# Reshaping a nanobody against a cyclase

The starting design was a 113-residue nanobody, set against a cyclase at a site of proline-rich loops and neighbouring helical residues. All structures here were computed, and every statement about binding rests on a prediction, with nothing measured. Residues are numbered sequentially along each chain, without an antibody numbering scheme.

Target sequence: MSLETNKELIRRFYTEIDAGNIDALDELVDENYLDHSPAPFPGLEASGREGLKQEFRLFWEATPGTHRIEDQVAEGDKVVTRLLCSGTHTGDLPGIPATGNRMEMTATVIHRIENGRIAEKWSDKDVLAMLQQLGVIPAATR

Starting nanobody: QVQLQESGGGLVQAGGSLRLSCAASGNISDLFLIGWYRQAPGKEREFVAAILRSGELLYADSVKGRFTISRDNAKNTVYLQMNSLKPEDTAVYYCASAFPEYWGQGTQVTVSS

The nanobody's CDR2 lay along one target loop, with Leu52 and Ser54 at Pro40 and Arg53 at Pro42, and also reached the helical Val127 and Leu131. Phe32 in CDR1 and Phe99 in CDR3 shared the target's Ile96 and Val136. Leu33 and the framework residues Tyr37 and Phe47 covered the target's Leu128, Ile137 and Pro138 between them.

## Round 1: R53V

Variant R53V behaved as an improved binder in the prediction. In CDR2, the arginine had rested against the target's Pro42, and valine kept that contact. The contacts therefore don't explain the gain, though a compact hydrocarbon may suit a proline ring better than a long, charged chain. This variant became the running best.

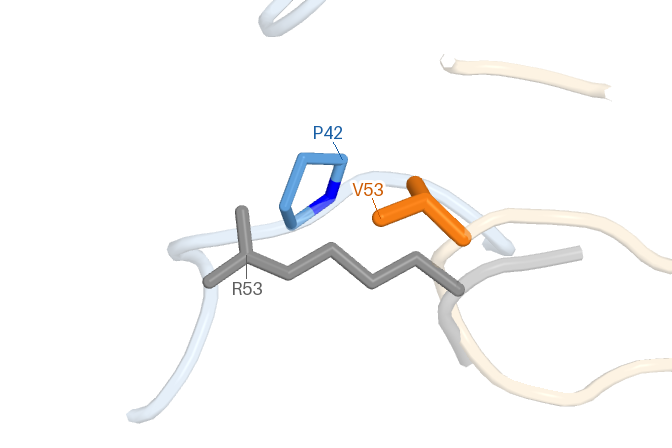
R53V beside the target's Pro42, with the old side chain in gray, the new one in orange and target residues in blue. Each close-up shows one of several predicted models, with close polar atoms joined by dashes; the discussion ignores those that don't recur across predictions.

## Round 2: E56F

The E56F form of the binder was predicted to grip the target much more tightly. This CDR2 glutamate had only grazed the target's Pro40 and Val127, whereas phenylalanine settled against both. Neither can pair with a charge, so a nonpolar ring was plausibly the better partner. The binder's Ser54 also regained a hydrogen bond to the Pro40 backbone that it had made in the starting design, while its Phe32 lost touch with the target's Leu131. The substitution was carried forward.

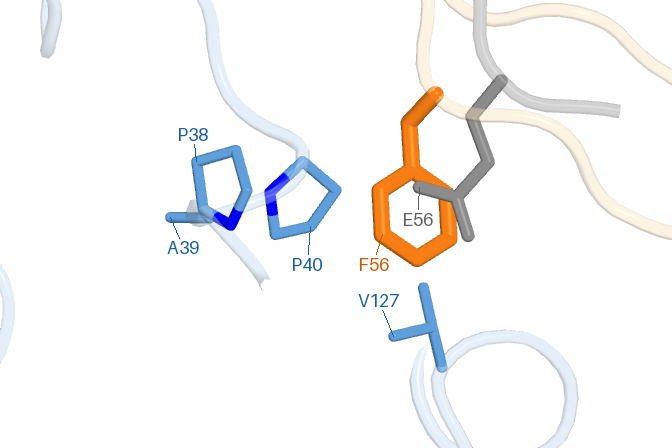
E56F with the target's Pro38, Ala39, Pro40 and Val127.

## Round 3: F32A

Given F32A, the variant was expected to fall short of the running best in binding the target. The CDR1 phenylalanine had spanned the target's Phe41, Gly95, Ile96 and Val136, drawing on three separate loop segments. Alanine merely brushed Gly95 and Ile96. The binder's Leu33 picked up Val136, but that apparently could not replace the ring, and Phe32 stayed.

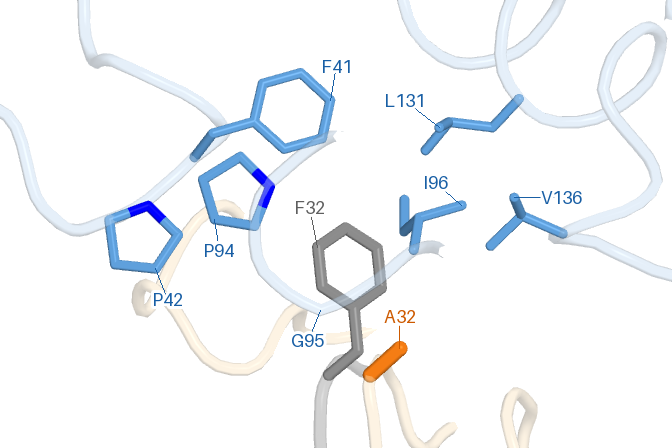
F32A amid target residues including Phe41, Gly95, Ile96 and Val136.

## Round 4: F56A

What F56A did, basically, was reduce predicted binding sharply. Alanine lost the target's Val127 and hardly reached Pro40. Since alanine is uncharged too, the gain in round 2 probably required the ring's packing as well as any relief from removing a charge. Phe56 was retained.

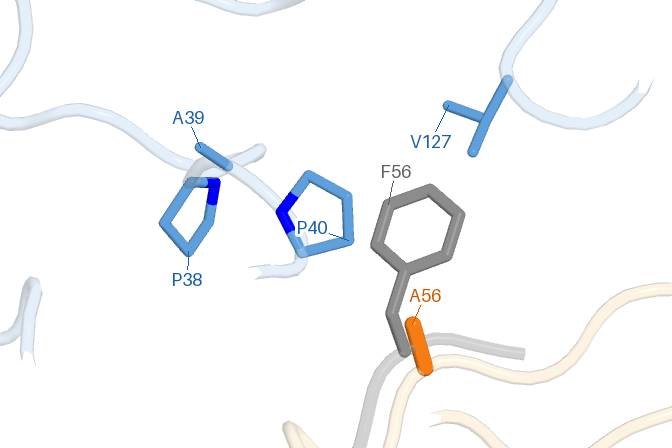
F56A with the target's Pro38, Ala39, Pro40 and Val127.

## Round 5: L58Y

Following L58Y, computed binding to the target was greatly reduced. This CDR2 leucine had sat against the helical Val127 and Leu128. Tyrosine kept both and added Leu131, and the binder's Leu33 gained the target's Val136. However, Val53 came away from the target's Pro42, and Phe56 from Val127. The larger side chain may have levered the rest of CDR2 out of place, so Leu58 remained.

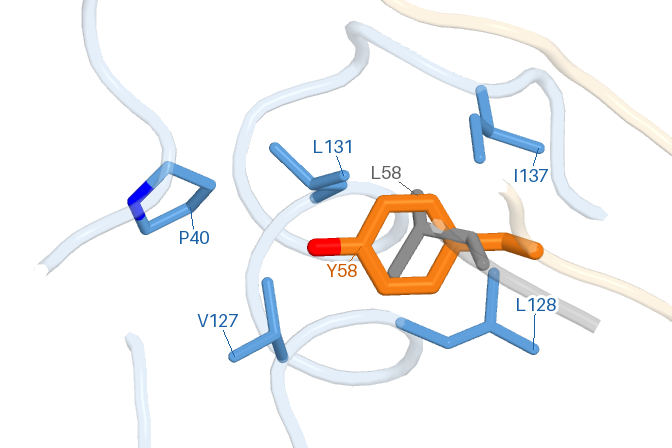
L58Y with the target's Pro40, Val127, Leu128, Leu131 and Ile137.

## Round 6: L33F/L52Y

Variant L33F/L52Y behaved as a severely compromised binder in the prediction. Leu33 in CDR1 had touched the target's Ile137, and Leu52 in CDR2 had lain against Pro40 and Leu131. With both enlarged to aromatics, no reliable binding position emerged. Crowding is a reasonable guess, but neither substitution was tried alone, so the blame cannot be assigned. Both leucines were kept.

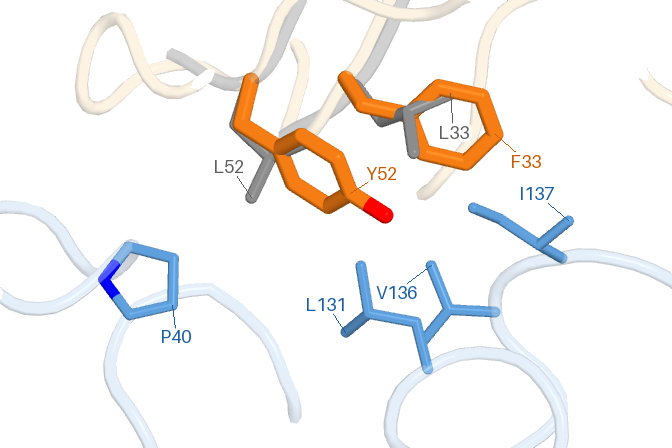
L33F/L52Y laid onto the earlier design's pose, with the target's Pro40, Leu131, Val136 and Ile137.

## Round 7: S54D

The S54D form was predicted to grip the target far less tightly. The CDR2 serine had hydrogen-bonded to the backbone of the target's Pro40. Aspartate still touched that proline, but the bond was gone. A serine hydroxyl can donate a hydrogen bond to a backbone carbonyl and a carboxylate cannot, which may account for the loss. Ser54 stayed.

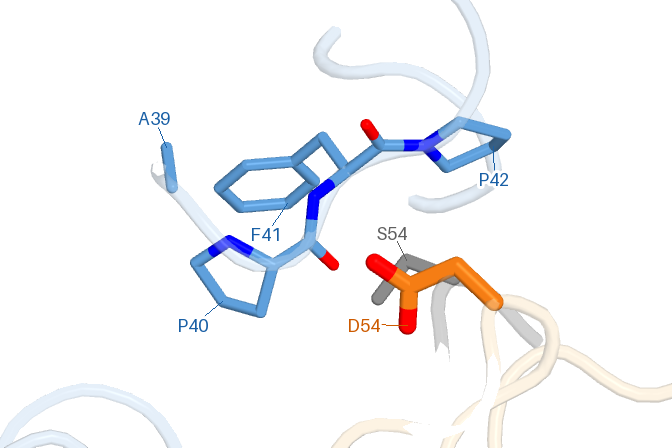
S54D beside the target's Ala39, Pro40, Phe41 and Pro42.

## Round 8: F56V

Given F56V, the variant was expected to bind less well than the running best. Valine held the target's Pro40 but did not extend to Val127, although the binder's Phe32 recovered Leu131. The setback was milder than with alanine, suggesting that this position rewards enough nonpolar bulk to bridge loop and helix. Phe56 was again retained.

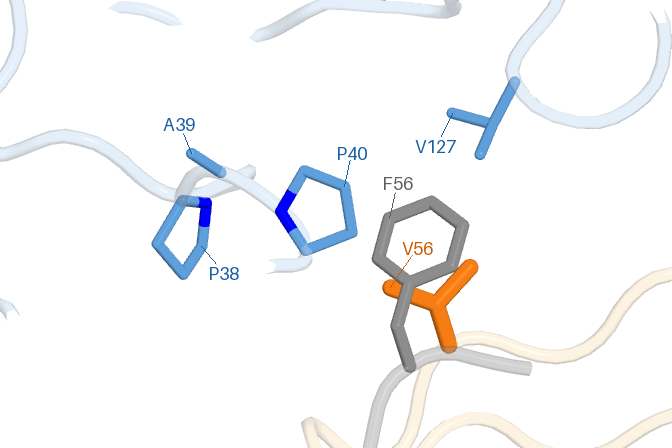
F56V with the target's Pro38, Ala39, Pro40 and Val127.

## Round 9: S54Y

The effect of S54Y was to cut predicted binding steeply. The variant could not be placed on the target with confidence, so its contacts are unknown. Tyrosine has a hydroxyl too, but carries it at the end of a large ring, presumably too far out to reproduce the serine's bond to the target's Pro40. It was not adopted.

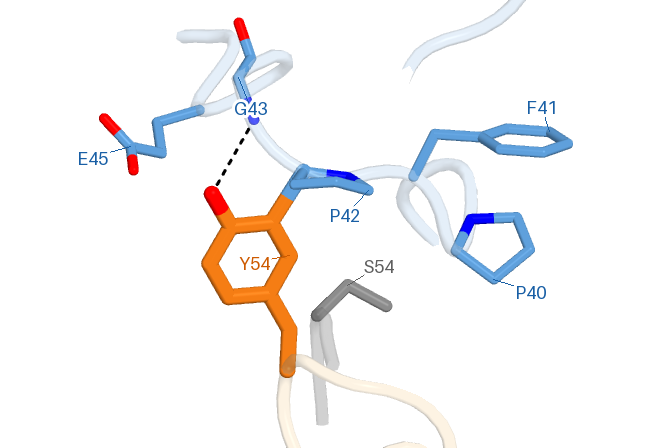
S54Y with the target's Pro40, Phe41, Pro42, Gly43 and Glu45.

## Round 10: S54L

Following S54L, modelled binding was much weaker, again without a dependable pose. Leucine might seem a natural match for the target's Pro40 and Phe41, but it adds bulk and offers no side-chain hydrogen bond. Together with aspartate and tyrosine, it suggested that this spot needs a small donor despite its greasy surroundings. The serine remained.

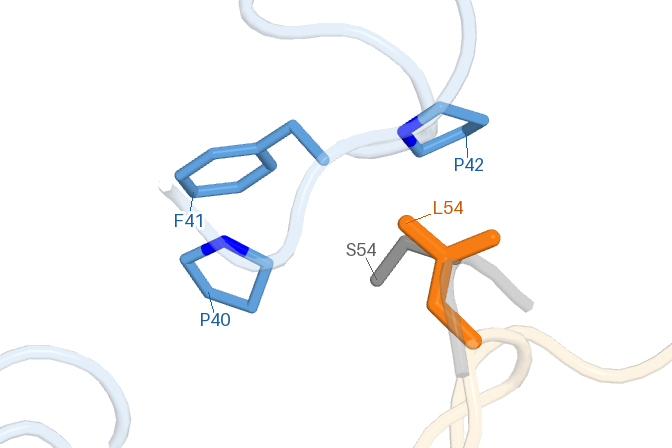
S54L beside the target's Pro40, Phe41 and Pro42.

## Round 11: F32T/S54K

Variant F32T/S54K was predicted to be a far poorer binder, and its placement was uncertain. Threonine removed the ring that had covered the target's Phe41, Gly95, Ile96 and Val136, while lysine put a long, charged chain where serine had bonded to Pro40. Earlier substitutions at each position had been costly, so either or both could be responsible. Neither was kept.

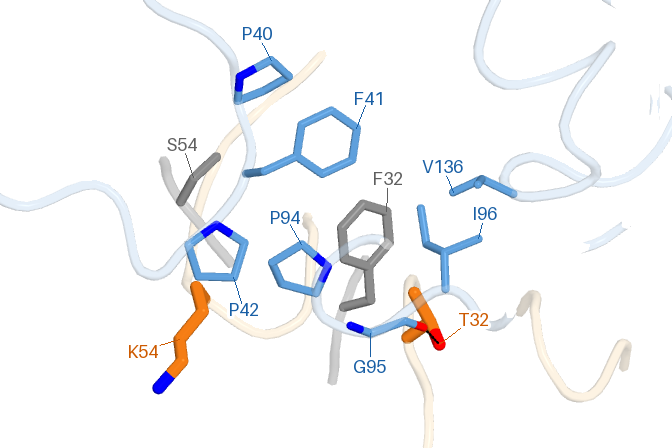
F32T/S54K amid target residues including Pro40, Phe41, Ile96 and Val136.

## Round 12: F32M

The F32M form was expected to hold the target less tightly. Methionine preserved the contacts with the target's Phe41, Gly95 and Ile96, but missed Val136. Like alanine, it left part of the patch uncovered, which suggests that a broad, rigid ring fits here better than a flexible chain. Phe32 stayed in place.

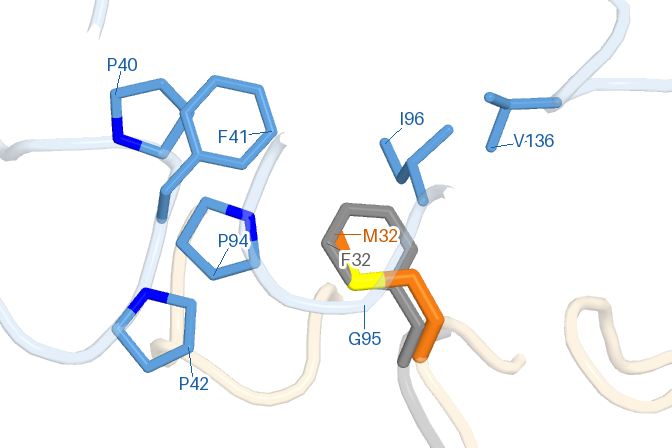
F32M amid target residues including Phe41, Gly95, Ile96 and Val136.

## Round 13: F99W

With F99W, the variant was predicted to fall short of the running best. The CDR3 phenylalanine had contacted the target's Ile96 and Val136. Tryptophan kept both and added Pro97, and the binder's Phe32 regained Leu131. These contacts do not explain the decline, though the double ring may have been an awkward fit. The substitution was dropped.

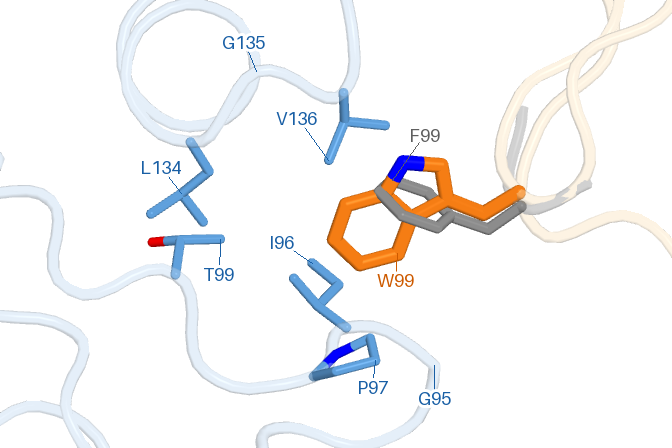
F99W amid target residues including Ile96, Pro97 and Val136.

## Round 14: S29L

What S29L did was boost predicted binding. Neither serine nor leucine at this CDR1 position made a persistent contact with the target, so the interface offers no direct explanation. An influence on the loop's shape is possible but was not shown. This variant became the running best, with the binder's Phe99 now also touching the target's Pro97.

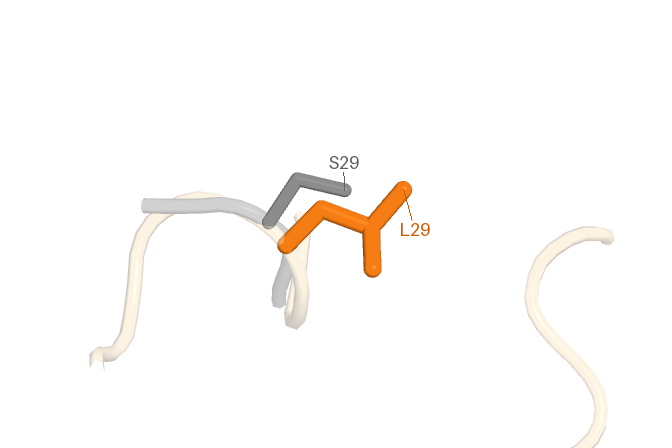
S29L, with no target residue close enough to be drawn.

## Round 15: L31F/F99Y

Following L31F/F99Y, computed binding to the target was enhanced. Position 31 in CDR1 had no lasting target contact before or after. In CDR3, tyrosine covered the target's Ile96, Pro97 and Val136 just as phenylalanine had, and the binder's Phe32 returned to Leu131. That last contact had also appeared in weaker variants, so it is an incomplete explanation at best. Both substitutions were carried forward, and neither can be credited alone.

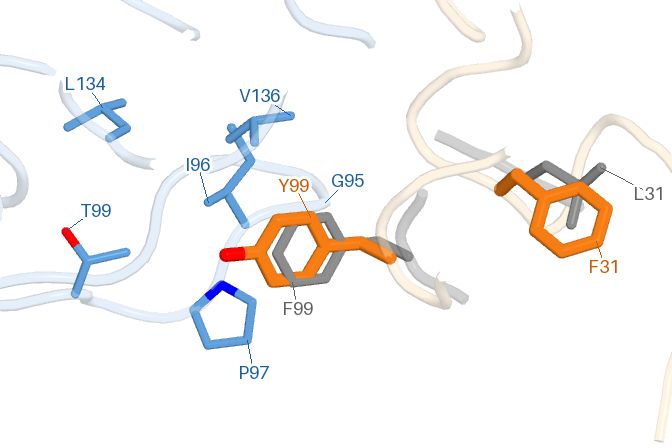
L31F/F99Y with target residues including Ile96, Pro97 and Val136.

## The resulting design

The best design overall carried S29L/L31F/R53V/E56F/F99Y. It was predicted to bind far better than the starting nanobody, with a confidently modelled interface.

Final nanobody: QVQLQESGGGLVQAGGSLRLSCAASGNILDFFLIGWYRQAPGKEREFVAAILVSGFLLYADSVKGRFTISRDNAKNTVYLQMNSLKPEDTAVYYCASAYPEYWGQGTQVTVSS

The binder's Ser54 now hydrogen-bonded to the backbone of the target's Ala39 as well as Pro40, and Phe56 extended to Pro38. The binder's Glu44 and Ala98 also touched the target's Ala140 and Val136, respectively.

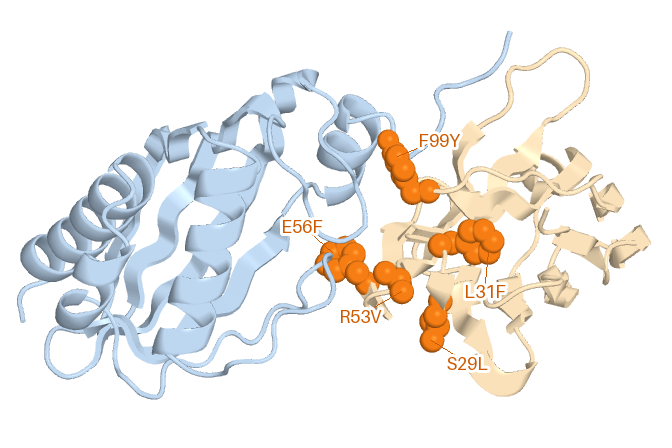
The whole final complex, with the target in pale blue, the binder in pale orange and side chains that differ from the start as orange spheres.

## What this target wants

The predictions favored closely fitted nonpolar side chains around one small hydrogen-bonding anchor. That anchor was the binder's Ser54, at the backbone of the target's Pro40. Phenylalanine suited binder position 56, bridging Pro40 and Val127, and position 32, spanning Phe41, Ile96 and Val136. Valine was preferred to arginine at position 53, beside the target's Pro42. A single aromatic ring served at binder position 99, against Ile96, Pro97 and Val136, while leucines at 33, 52 and 58 completed the packing with the framework's Tyr37 and Phe47. Leu29 helped without steady contact, and Phe31 was tested only alongside Tyr99.

The predictions argued against replacing the binder's Ser54 with anything charged or bulky, shrinking Phe32 or Phe56, and returning glutamate to 56. They also disfavored tyrosine at 58, tryptophan at 99, and enlarging 33 and 52 together, so extra bulk or an added contact was no guarantee of better predicted binding.